Side-chain changes in an antibody Fv against an Arthrobacter cold shock protein

An exposed methionine on a beta strand was the most distinctive residue of this site, with other hydrophobic side chains nearby and lysines and aspartates around the edges. The target was a cold shock CspA family protein from Arthrobacter, and the binder was an antibody Fv. All structures and shifts in binding described here were computed from predicted complexes, and none was measured.

Target sequence: MNSARAKAMVCFWKAEEGWGELILPDGKKCFAHFSVIEQSGGYRSLKAGDLVDVEWTAASQDEYAFVAVSIQPL

Starting Fv: VH: EVTLKESGPALVKPTQTLTLTCTFSGFSLSTDGIAVGWIRQPPGKALEWLANILFDDSKYYNPSLKNRLTISKDTSKNQVVLTMTNMDPVDTATYYCARILVTKGLVWGQGTMVTVSS VL: DIQMTQSPSSLSASVGDRVTITCLASEDVAFLLAWYQQKPGKAPKLLIYAADKLGSGVPSRFSGSGSGTDYTLTISSLQPEDFATYYCQQLHFKSSTFGGGTKVEIK

Structure prediction before any mutation:
């Protein structure tokens, strides 16, 4: 699996649907699903403006060309 | 084409509350990832960020001024309103609103000069 | 809140000179950084967005570079119309602070 890590900012988060968009380096838009949020227990969610450490890969998800595979909230 | 225009009083007396309205076109503040912000610049001085309001109604303020600032939006009217309490002559500045896309920078309004004087 | 330290505060240069302006953030701003040019009596004009991407209609003599906390605006060959004040800005939603500005004057 070819993946990379970076700091990213949450662009928006759809709490009822459990997904959102991250902004990666170079302005790349990245799809993020709640299931990849690394959190011990509790509700997995993010909010616009949150900073995260993300592992992401080139992959197709709807209109996105980049997909988060692991997110660590900062 | 994105445009923004600031409106409000040109002259405010000390201790009064300033209310500024940003009216914009060419985008909607309901669009995911968009924000509108306010910036000021005292004559001859640096730009100072004041506040942002996001598409999701999240609001963020310059910490040094946050007790004096309130930002709100009316998405149906394409307006954002900034209120600043207890005005003082040091608050004399040009006030700008701007559309914010963090990956594209700001699109600026023309600015409006507010003078705070007895 | 993220502090933006811009240097120098002013500089004098001649037409044709290479000019470099730096901006240091107190925290990693992850390329979310813009540069603006402002002439007296006018609103600032976008030069560079996302640290290194040229704004629409901006001459190619302007370039941006940097990452993390350290960012640079370069004017490769200064022209008469480039005498102005330049600002950096970090563009996170929770805080969108500006540098103190750099006035570029004719020598």
């Amino acid at each position: 699996m070819n993946s990379a890590r970076a700091k990213a900012m949450v662009c928006f988060w759809k709490a009822e649907e459990g997904w959102g968009e991250l902004i990666l380096p170079d302005g790349k838009k990245c799809f993020a699903h709640f299931s990849v949020i690394e959190q011990s227990g509790g509700y997995r969610s993010l909010k616009a403006g949150d900073l995260v450490d993300v592992e992401w890969t080139a992959a197709s998800q709807d209109e996105y060309a980049f997909v988060a595979v692991s997110i660590q909230p900062l | 084409e994105v445009t923004l225009k600031e409106s409000g009083p040109a002259l405010v007396k000390p201790t009064q509350t300033l209310t500024l309205t940003c009216t914009f076109s060419g985008f909607s503040l309901s669009t995911d990832g968009i924000a509108v912000g306010w910036i000021r610049q005292p004559p001859g001085k640096a730009l100072e960020w004041l506040a942002n309001i996001l598409f999701d109604d999240s609001k963020y303020y310059n910490p040094s001024l946050k007790n004096r600032l309130t930002i709100s939006k009316d998405t149906s009217k394409n307006q954002v309103v900034l209120t600043m309490t207890n005005m003082d002559p040091v608050d004399t500045a040009t006030y700008y609103c701007a559309r914010i896309l963090v990956t594209k920078g700001l699109v600026w309004g023309q600015g409006t000069m507010v003078t705070v004087s007895s | 809140d993220i502090q933006m330290t811009q240097s120098p505060s002013s500089l004098s240069a001649s037409v044709g000179d290479r000019v470099t302006i730096t901006c240091l953030a107190s925290e990693d701003v992850a390329f979310l950084l813009a540069w603006y040019q402002q002439k007296p009596g006018k609103a600032p004009k976008l030069l560079i967005y996302a640290a290194d991407k040229l704004g629409s209609g901006v001459p190619s003599r302007f370039s941006g570079s940097g990452s993390g906390t350290d960012y640079t605006l370069t004017i490769s060959s200064l022209q008469p119309e480039d005498f102005a004040t330049y600002y950096c800005q970090q563009l996170h939603f929770k805080s969108s602070t500006f540098g103190g500005g750099t006035k570029v004057e004719i020598k």

HC and LC mark the binder's heavy and light chains, numbered sequentially along each chain rather than by an antibody scheme. Each variant was built on and compared with the baseline, meaning the best design up to that point.

1. HC Phe55 to Tyr, together with LC Phe31 to Lys, was predicted to be neutral. In CDR-H2, the tyrosine still lay against target Phe12 and Ala48 and added a hydrogen bond to the backbone of target Trp13. In CDR-L1, the lysine stayed against target Pro25 and Asp26 and formed a salt bridge with the latter, while LC Phe93 lost contact with target Cys11. Exposed polar pairings may barely repay the cost of shedding water. Neither change was kept.

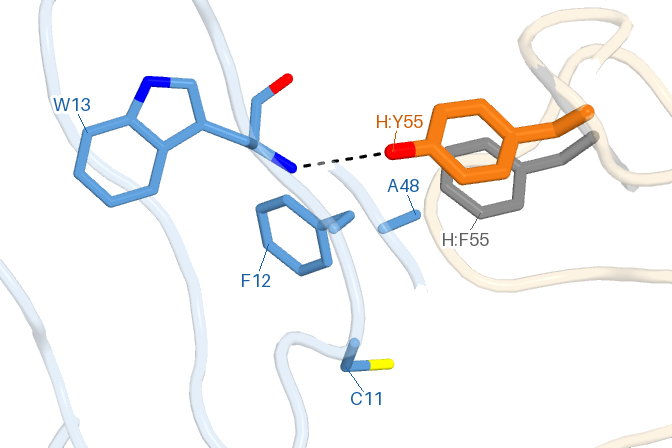
HC Phe55 to Tyr, with the old side chain in gray, the new one in orange, and target Cys11, Phe12, Trp13 and Ala48 in blue. Only one of the repeated predictions is pictured each time, with dashes for its possible hydrogen bonds; only those that persist from model to model count as bonds in the text.

2. HC Leu54 to Ser was predicted to be severely damaging. This CDR-H2 leucine had rested on target Ala48, and the serine variant could not be placed reliably on the target. So modest a contact hardly explained the loss, and the leucine may also have supported the surrounding loops. The baseline stood.

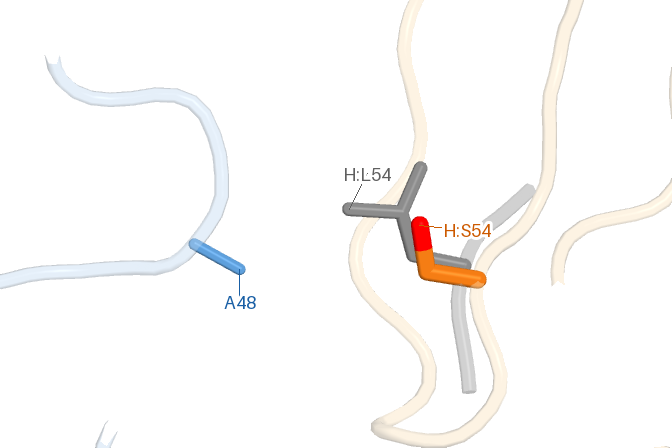
HC Leu54 to Ser beside target Ala48, laid onto the baseline's pose.

3. With HC Asp32 to Ser, the modelled interface deteriorated. The aspartate, in CDR-H1, had touched target Phe12 and formed a salt bridge with target Lys14. No dependable binding geometry emerged with serine, which was probably too short, and lacked the charge, to hold that lysine. The aspartate stayed.

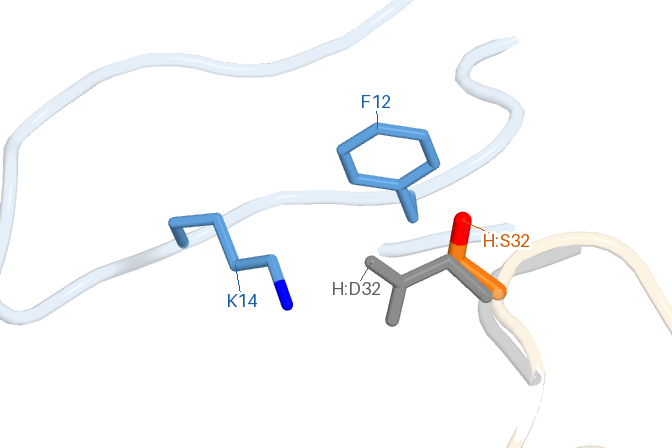
HC Asp32 to Ser near target Phe12 and Lys14, laid onto the baseline's pose.

4. Combining HC Ser58 to Asp with HC Val102 to Phe was predicted to diminish binding sharply. The CDR-H2 serine had only grazed target Lys47, whereas the CDR-H3 valine had sat against target Met9. A phenyl ring may have crowded the methionine, but the variant's placement was uncertain and the changes were not tested separately. Both were dropped.

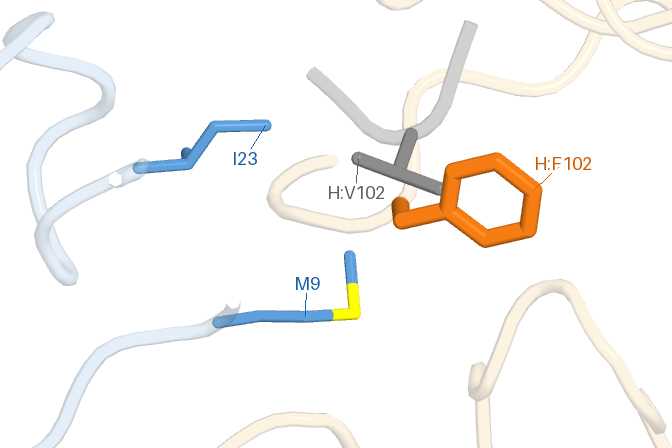
HC Val102 to Phe with target Met9 and Ile23.

5. LC Ala30 to Ile was predicted to boost binding greatly. The alanine in CDR-L1 had scarcely reached target Lys7, while isoleucine settled against both Lys7 and Ala8 of the target. Next door, LC Phe31 gained contact with target Ile23. The larger branched side chain probably filled spare room along the strand, where even a lysine offers a nonpolar stem to lean on. This variant became the baseline.

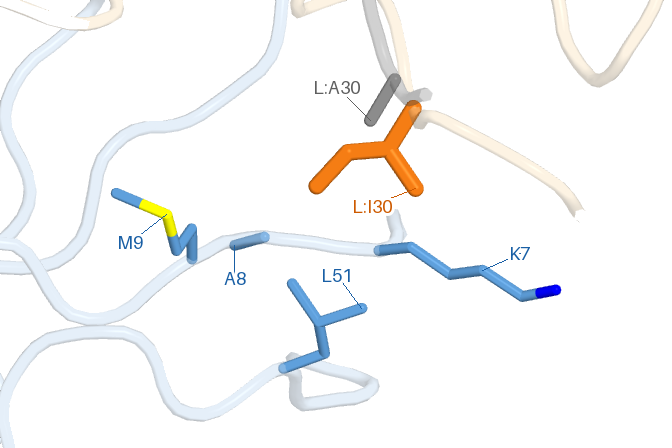
LC Ala30 to Ile among target Lys7, Ala8, Met9 and Leu51.

6. HC Thr103 to Asp plus LC Phe31 to Arg was predicted to be beneficial. The CDR-H3 aspartate kept threonine's contact with target Ile23 and added a salt bridge to target Lys29. Where phenylalanine had covered target Ile23, Leu24 and Pro25, arginine lay against the proline and hydrogen-bonded to its backbone. LC Ile30 reached target Met9 as LC Phe93 lost it, and target Asp26 lost both a like-charge approach from LC Asp52 and a salt bridge with LC Lys53. Better polar matching overall may explain the gain, though neither change could be credited alone. Both were carried forward.

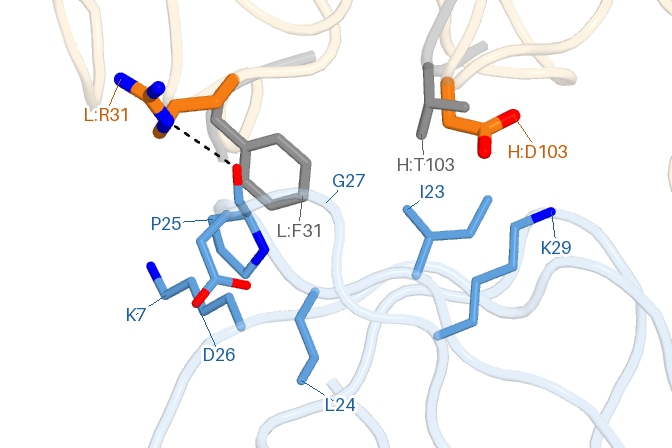
LC Phe31 to Arg and HC Thr103 to Asp, with target residues including Ile23, Pro25, Asp26 and Lys29.

7. HC Asp56 to Ile with HC Asp103 to Trp was predicted to be highly deleterious. HC Asp56, in CDR-H2, had merely brushed target Ala48, but HC Asp103 had engaged target Ile23 and Lys29. The variant gave no trustworthy complex. A bulky, uncharged indole could not preserve the salt bridge, which was a plausible cause, although the isoleucine may have contributed. The baseline was unchanged.

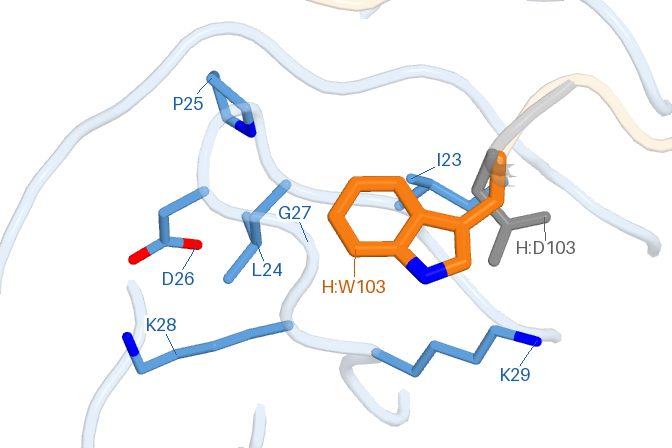
HC Asp103 to Trp beside the target stretch from Ile23 to Lys29, laid onto the baseline's pose.

8. After LC Arg31 to Tyr and LC Phe93 to Thr, the modelled interface deteriorated badly. The arginine had bonded to the backbone of target Pro25, and the CDR-L3 phenylalanine had spanned target Cys11, Ala48 and Gly49. Threonine was probably too small to cover that patch, but with paired changes and no reliable pose, the blame could not be divided. Neither was retained.

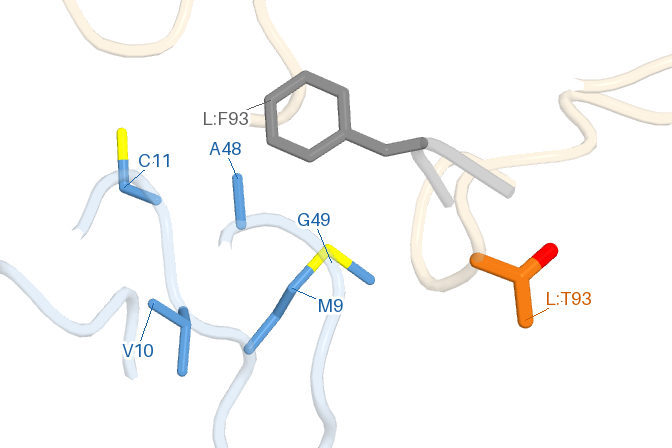
LC Phe93 to Thr near target Met9, Cys11, Ala48 and Gly49, laid onto the baseline's pose.

9. The pair HC Leu54 to Phe and LC Arg31 to His was predicted to be very damaging. In this baseline the leucine only skimmed target Ala48, while the arginine held target Pro25. The new contacts could not be read with confidence. Histidine may have lacked the reach for the backbone hydrogen bond, or the phenyl ring may have fitted CDR-H2 poorly. Both changes were set aside.

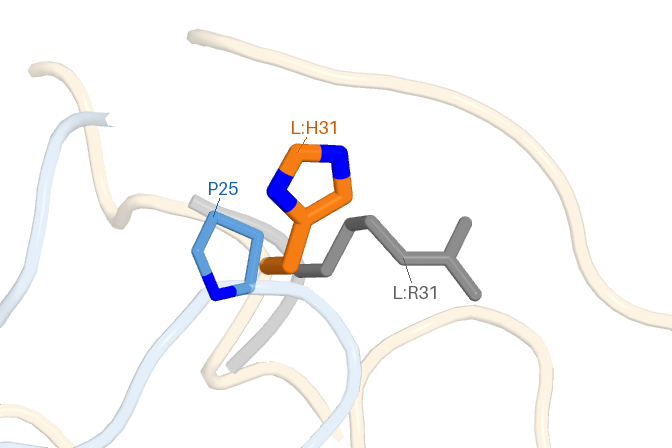
LC Arg31 to His next to target Pro25.

10. With HC Ile34 to Val and HC Ser58 to Gln, the modelled interface improved. Neither side chain at HC position 34 made lasting contact with the target, and in this baseline the serine made none either. Glutamine hydrogen-bonded to target Lys47 and to the backbone of target Ala48. Its longer polar side chain apparently bridged a gap to that loop, though an indirect contribution from the valine remained possible. Both changes entered the baseline.

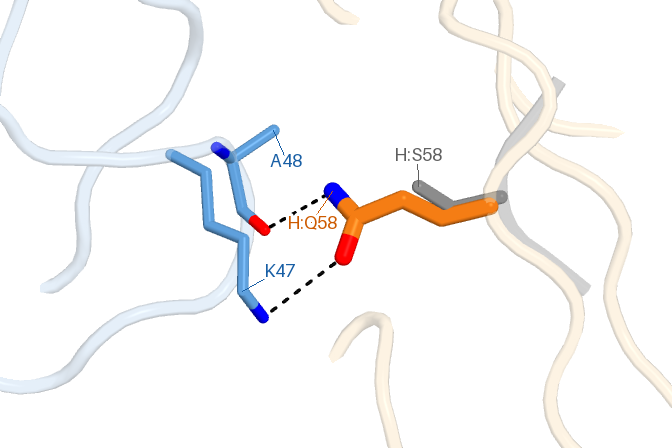
HC Ser58 to Gln with target Lys47 and Ala48.

11. HC Leu54 to Trp alongside LC Leu91 to Lys was predicted to diminish binding greatly. The HC leucine had lightly touched target Ala48, and the LC leucine, in CDR-L3, target Met9. Neither replacement engaged the target steadily. Elsewhere, HC Gln58 lost its hydrogen bond to target Lys47, HC Asp103 its salt bridge to target Lys29, and LC Ile30 its contact with target Met9. Such scattered losses suggested that the added bulk or charge had shifted the loops or the whole Fv. The leucines stayed.

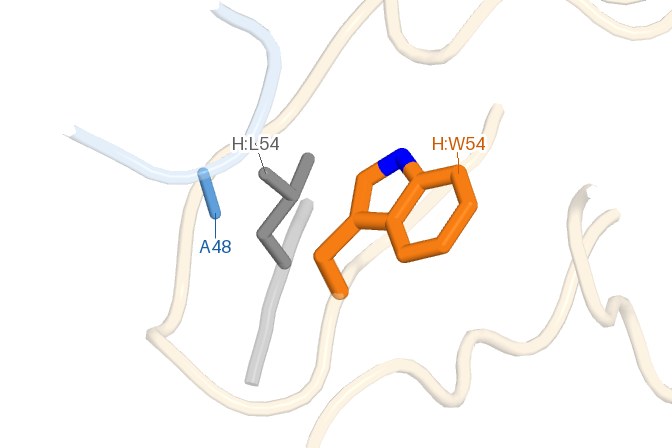
HC Leu54 to Trp beside target Ala48.

12. LC Ile30 to Asp was predicted to be strongly deleterious. Isoleucine had lain along target Lys7, Ala8 and Met9, and the aspartate variant found no convincing placement. Despite the nearby lysine, this spot seemed to call for nonpolar bulk, consistent with isoleucine also outranking alanine. Isoleucine was kept.

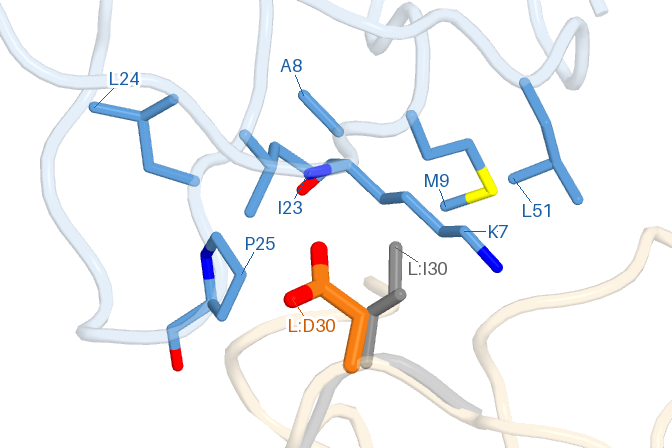
LC Ile30 to Asp with target residues including Lys7, Ala8 and Met9, laid onto the baseline's pose.

13. The charge reversal HC Asp32 to Lys was predicted to be damaging. The new side chain lay against target Phe12 and Lys14, but the salt bridge was gone. Since serine had also fallen short here, loss of the negative charge was the simplest shared explanation. The baseline held.

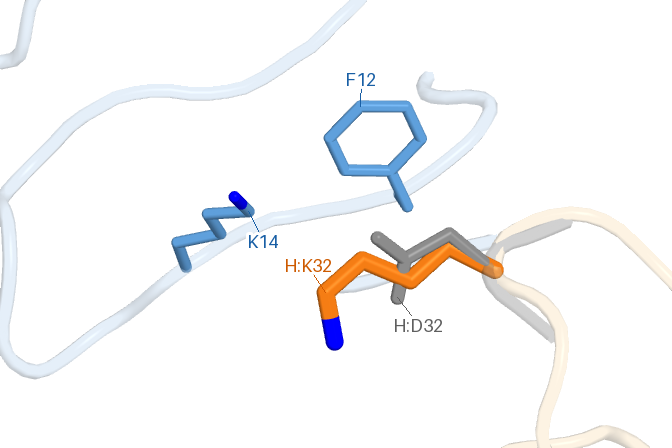
HC Asp32 to Lys with target Phe12 and Lys14.

14. When HC Gly33 to Val was joined by LC Asp28 to Glu, the modelled interface deteriorated steeply. Valine pressed against target Cys11 and Phe12, which the CDR-H1 glycine had hardly touched, but neighboring HC Asp32 lost both target Phe12 and Lys14. In CDR-L1, glutamate touched target Lys7 without the salt bridge that aspartate had made. LC Phe93 also lost target Cys11, while LC His92 gained a hydrogen bond to the backbone of target Gly49. Valine may have acted as a wedge, and the longer acid may have been misaligned. Neither change was adopted.

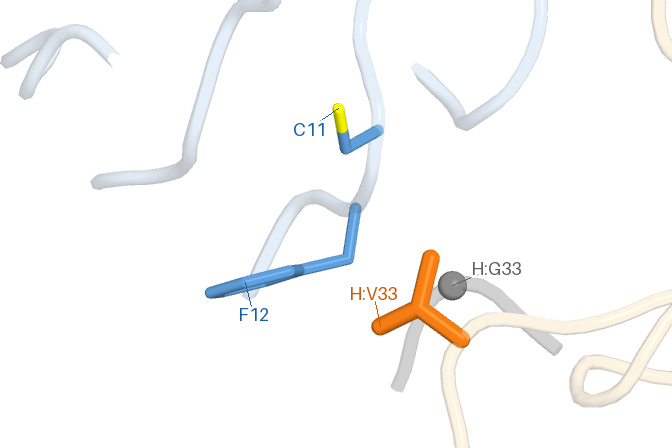
HC Gly33 to Val with target Cys11 and Phe12.

15. LC Leu32 to Gly was predicted to be severely deleterious. Removing this CDR-L1 side chain ended its contact with target Met9. LC Ile30 moved off target Ala8 and Met9 and onto target Pro25, and HC Gln58 lost its bond to target Lys47. A new hydrogen bond from LC His92 to the backbone of target Gly49 did not compensate. The leucine probably both covered the methionine and steadied its own loop, and it was retained.

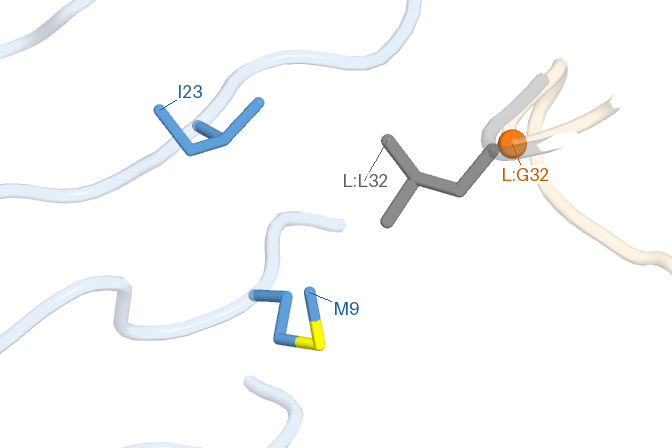
LC Leu32 to Gly near target Met9 and Ile23.

The best design overall was variant 10, which had a confidently modelled interface and was predicted to bind far better than the start. It carried HC Ile34 to Val, HC Ser58 to Gln, HC Thr103 to Asp, LC Ala30 to Ile and LC Phe31 to Arg.

Final Fv: VH: EVTLKESGPALVKPTQTLTLTCTFSGFSLSTDGVAVGWIRQPPGKALEWLANILFDDQKYYNPSLKNRLTISKDTSKNQVVLTMTNMDPVDTATYYCARILVDKGLVWGQGTMVTVSS VL: DIQMTQSPSSLSASVGDRVTITCLASEDVIRLLAWYQQKPGKAPKLLIYAADKLGSGVPSRFSGSGSGTDYTLTISSLQPEDFATYYCQQLHFKSSTFGGGTKVEIK

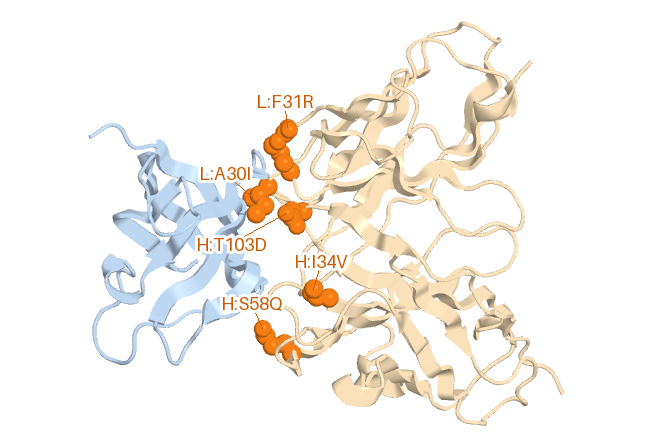
The whole final complex, with the target in pale blue, the binder in pale orange and side chains that differ from the start as orange spheres.

Against this target, the predictions favored hydrophobic cover around target Met9. The clearest evidence was for sizeable aliphatic side chains at LC Ile30 and LC Leu32, each tested alone. In the final model, LC His92 and LC Phe93 also met the methionine, with the phenylalanine extending to target Cys11, Ala48 and Gly49, while the ring of HC Phe55 covered target Phe12 and Ala48.

Around that center, the favored design set aspartates opposite the target's lysines: HC Asp32 at Lys14, HC Asp103 at Lys29 and LC Asp28 at Lys7, although only the first was tested in isolation. Longer polar side chains reached the target's loops, with HC Gln58 and HC Tyr60 at Lys47, LC Arg31 at the Pro25 backbone and LC Lys94 at Asp50.

The predictions disfavored an acid at LC position 30, removing the acid at HC position 32, and shrinking HC Leu54 or LC Leu32. Paired changes argued more tentatively against added bulk at HC positions 33, 54, 102 and 103, a charge at LC position 91, and a small residue at LC position 93. New contacts tended to be favored when they left the hydrophobic center covered and the salt bridges to the target's lysines intact.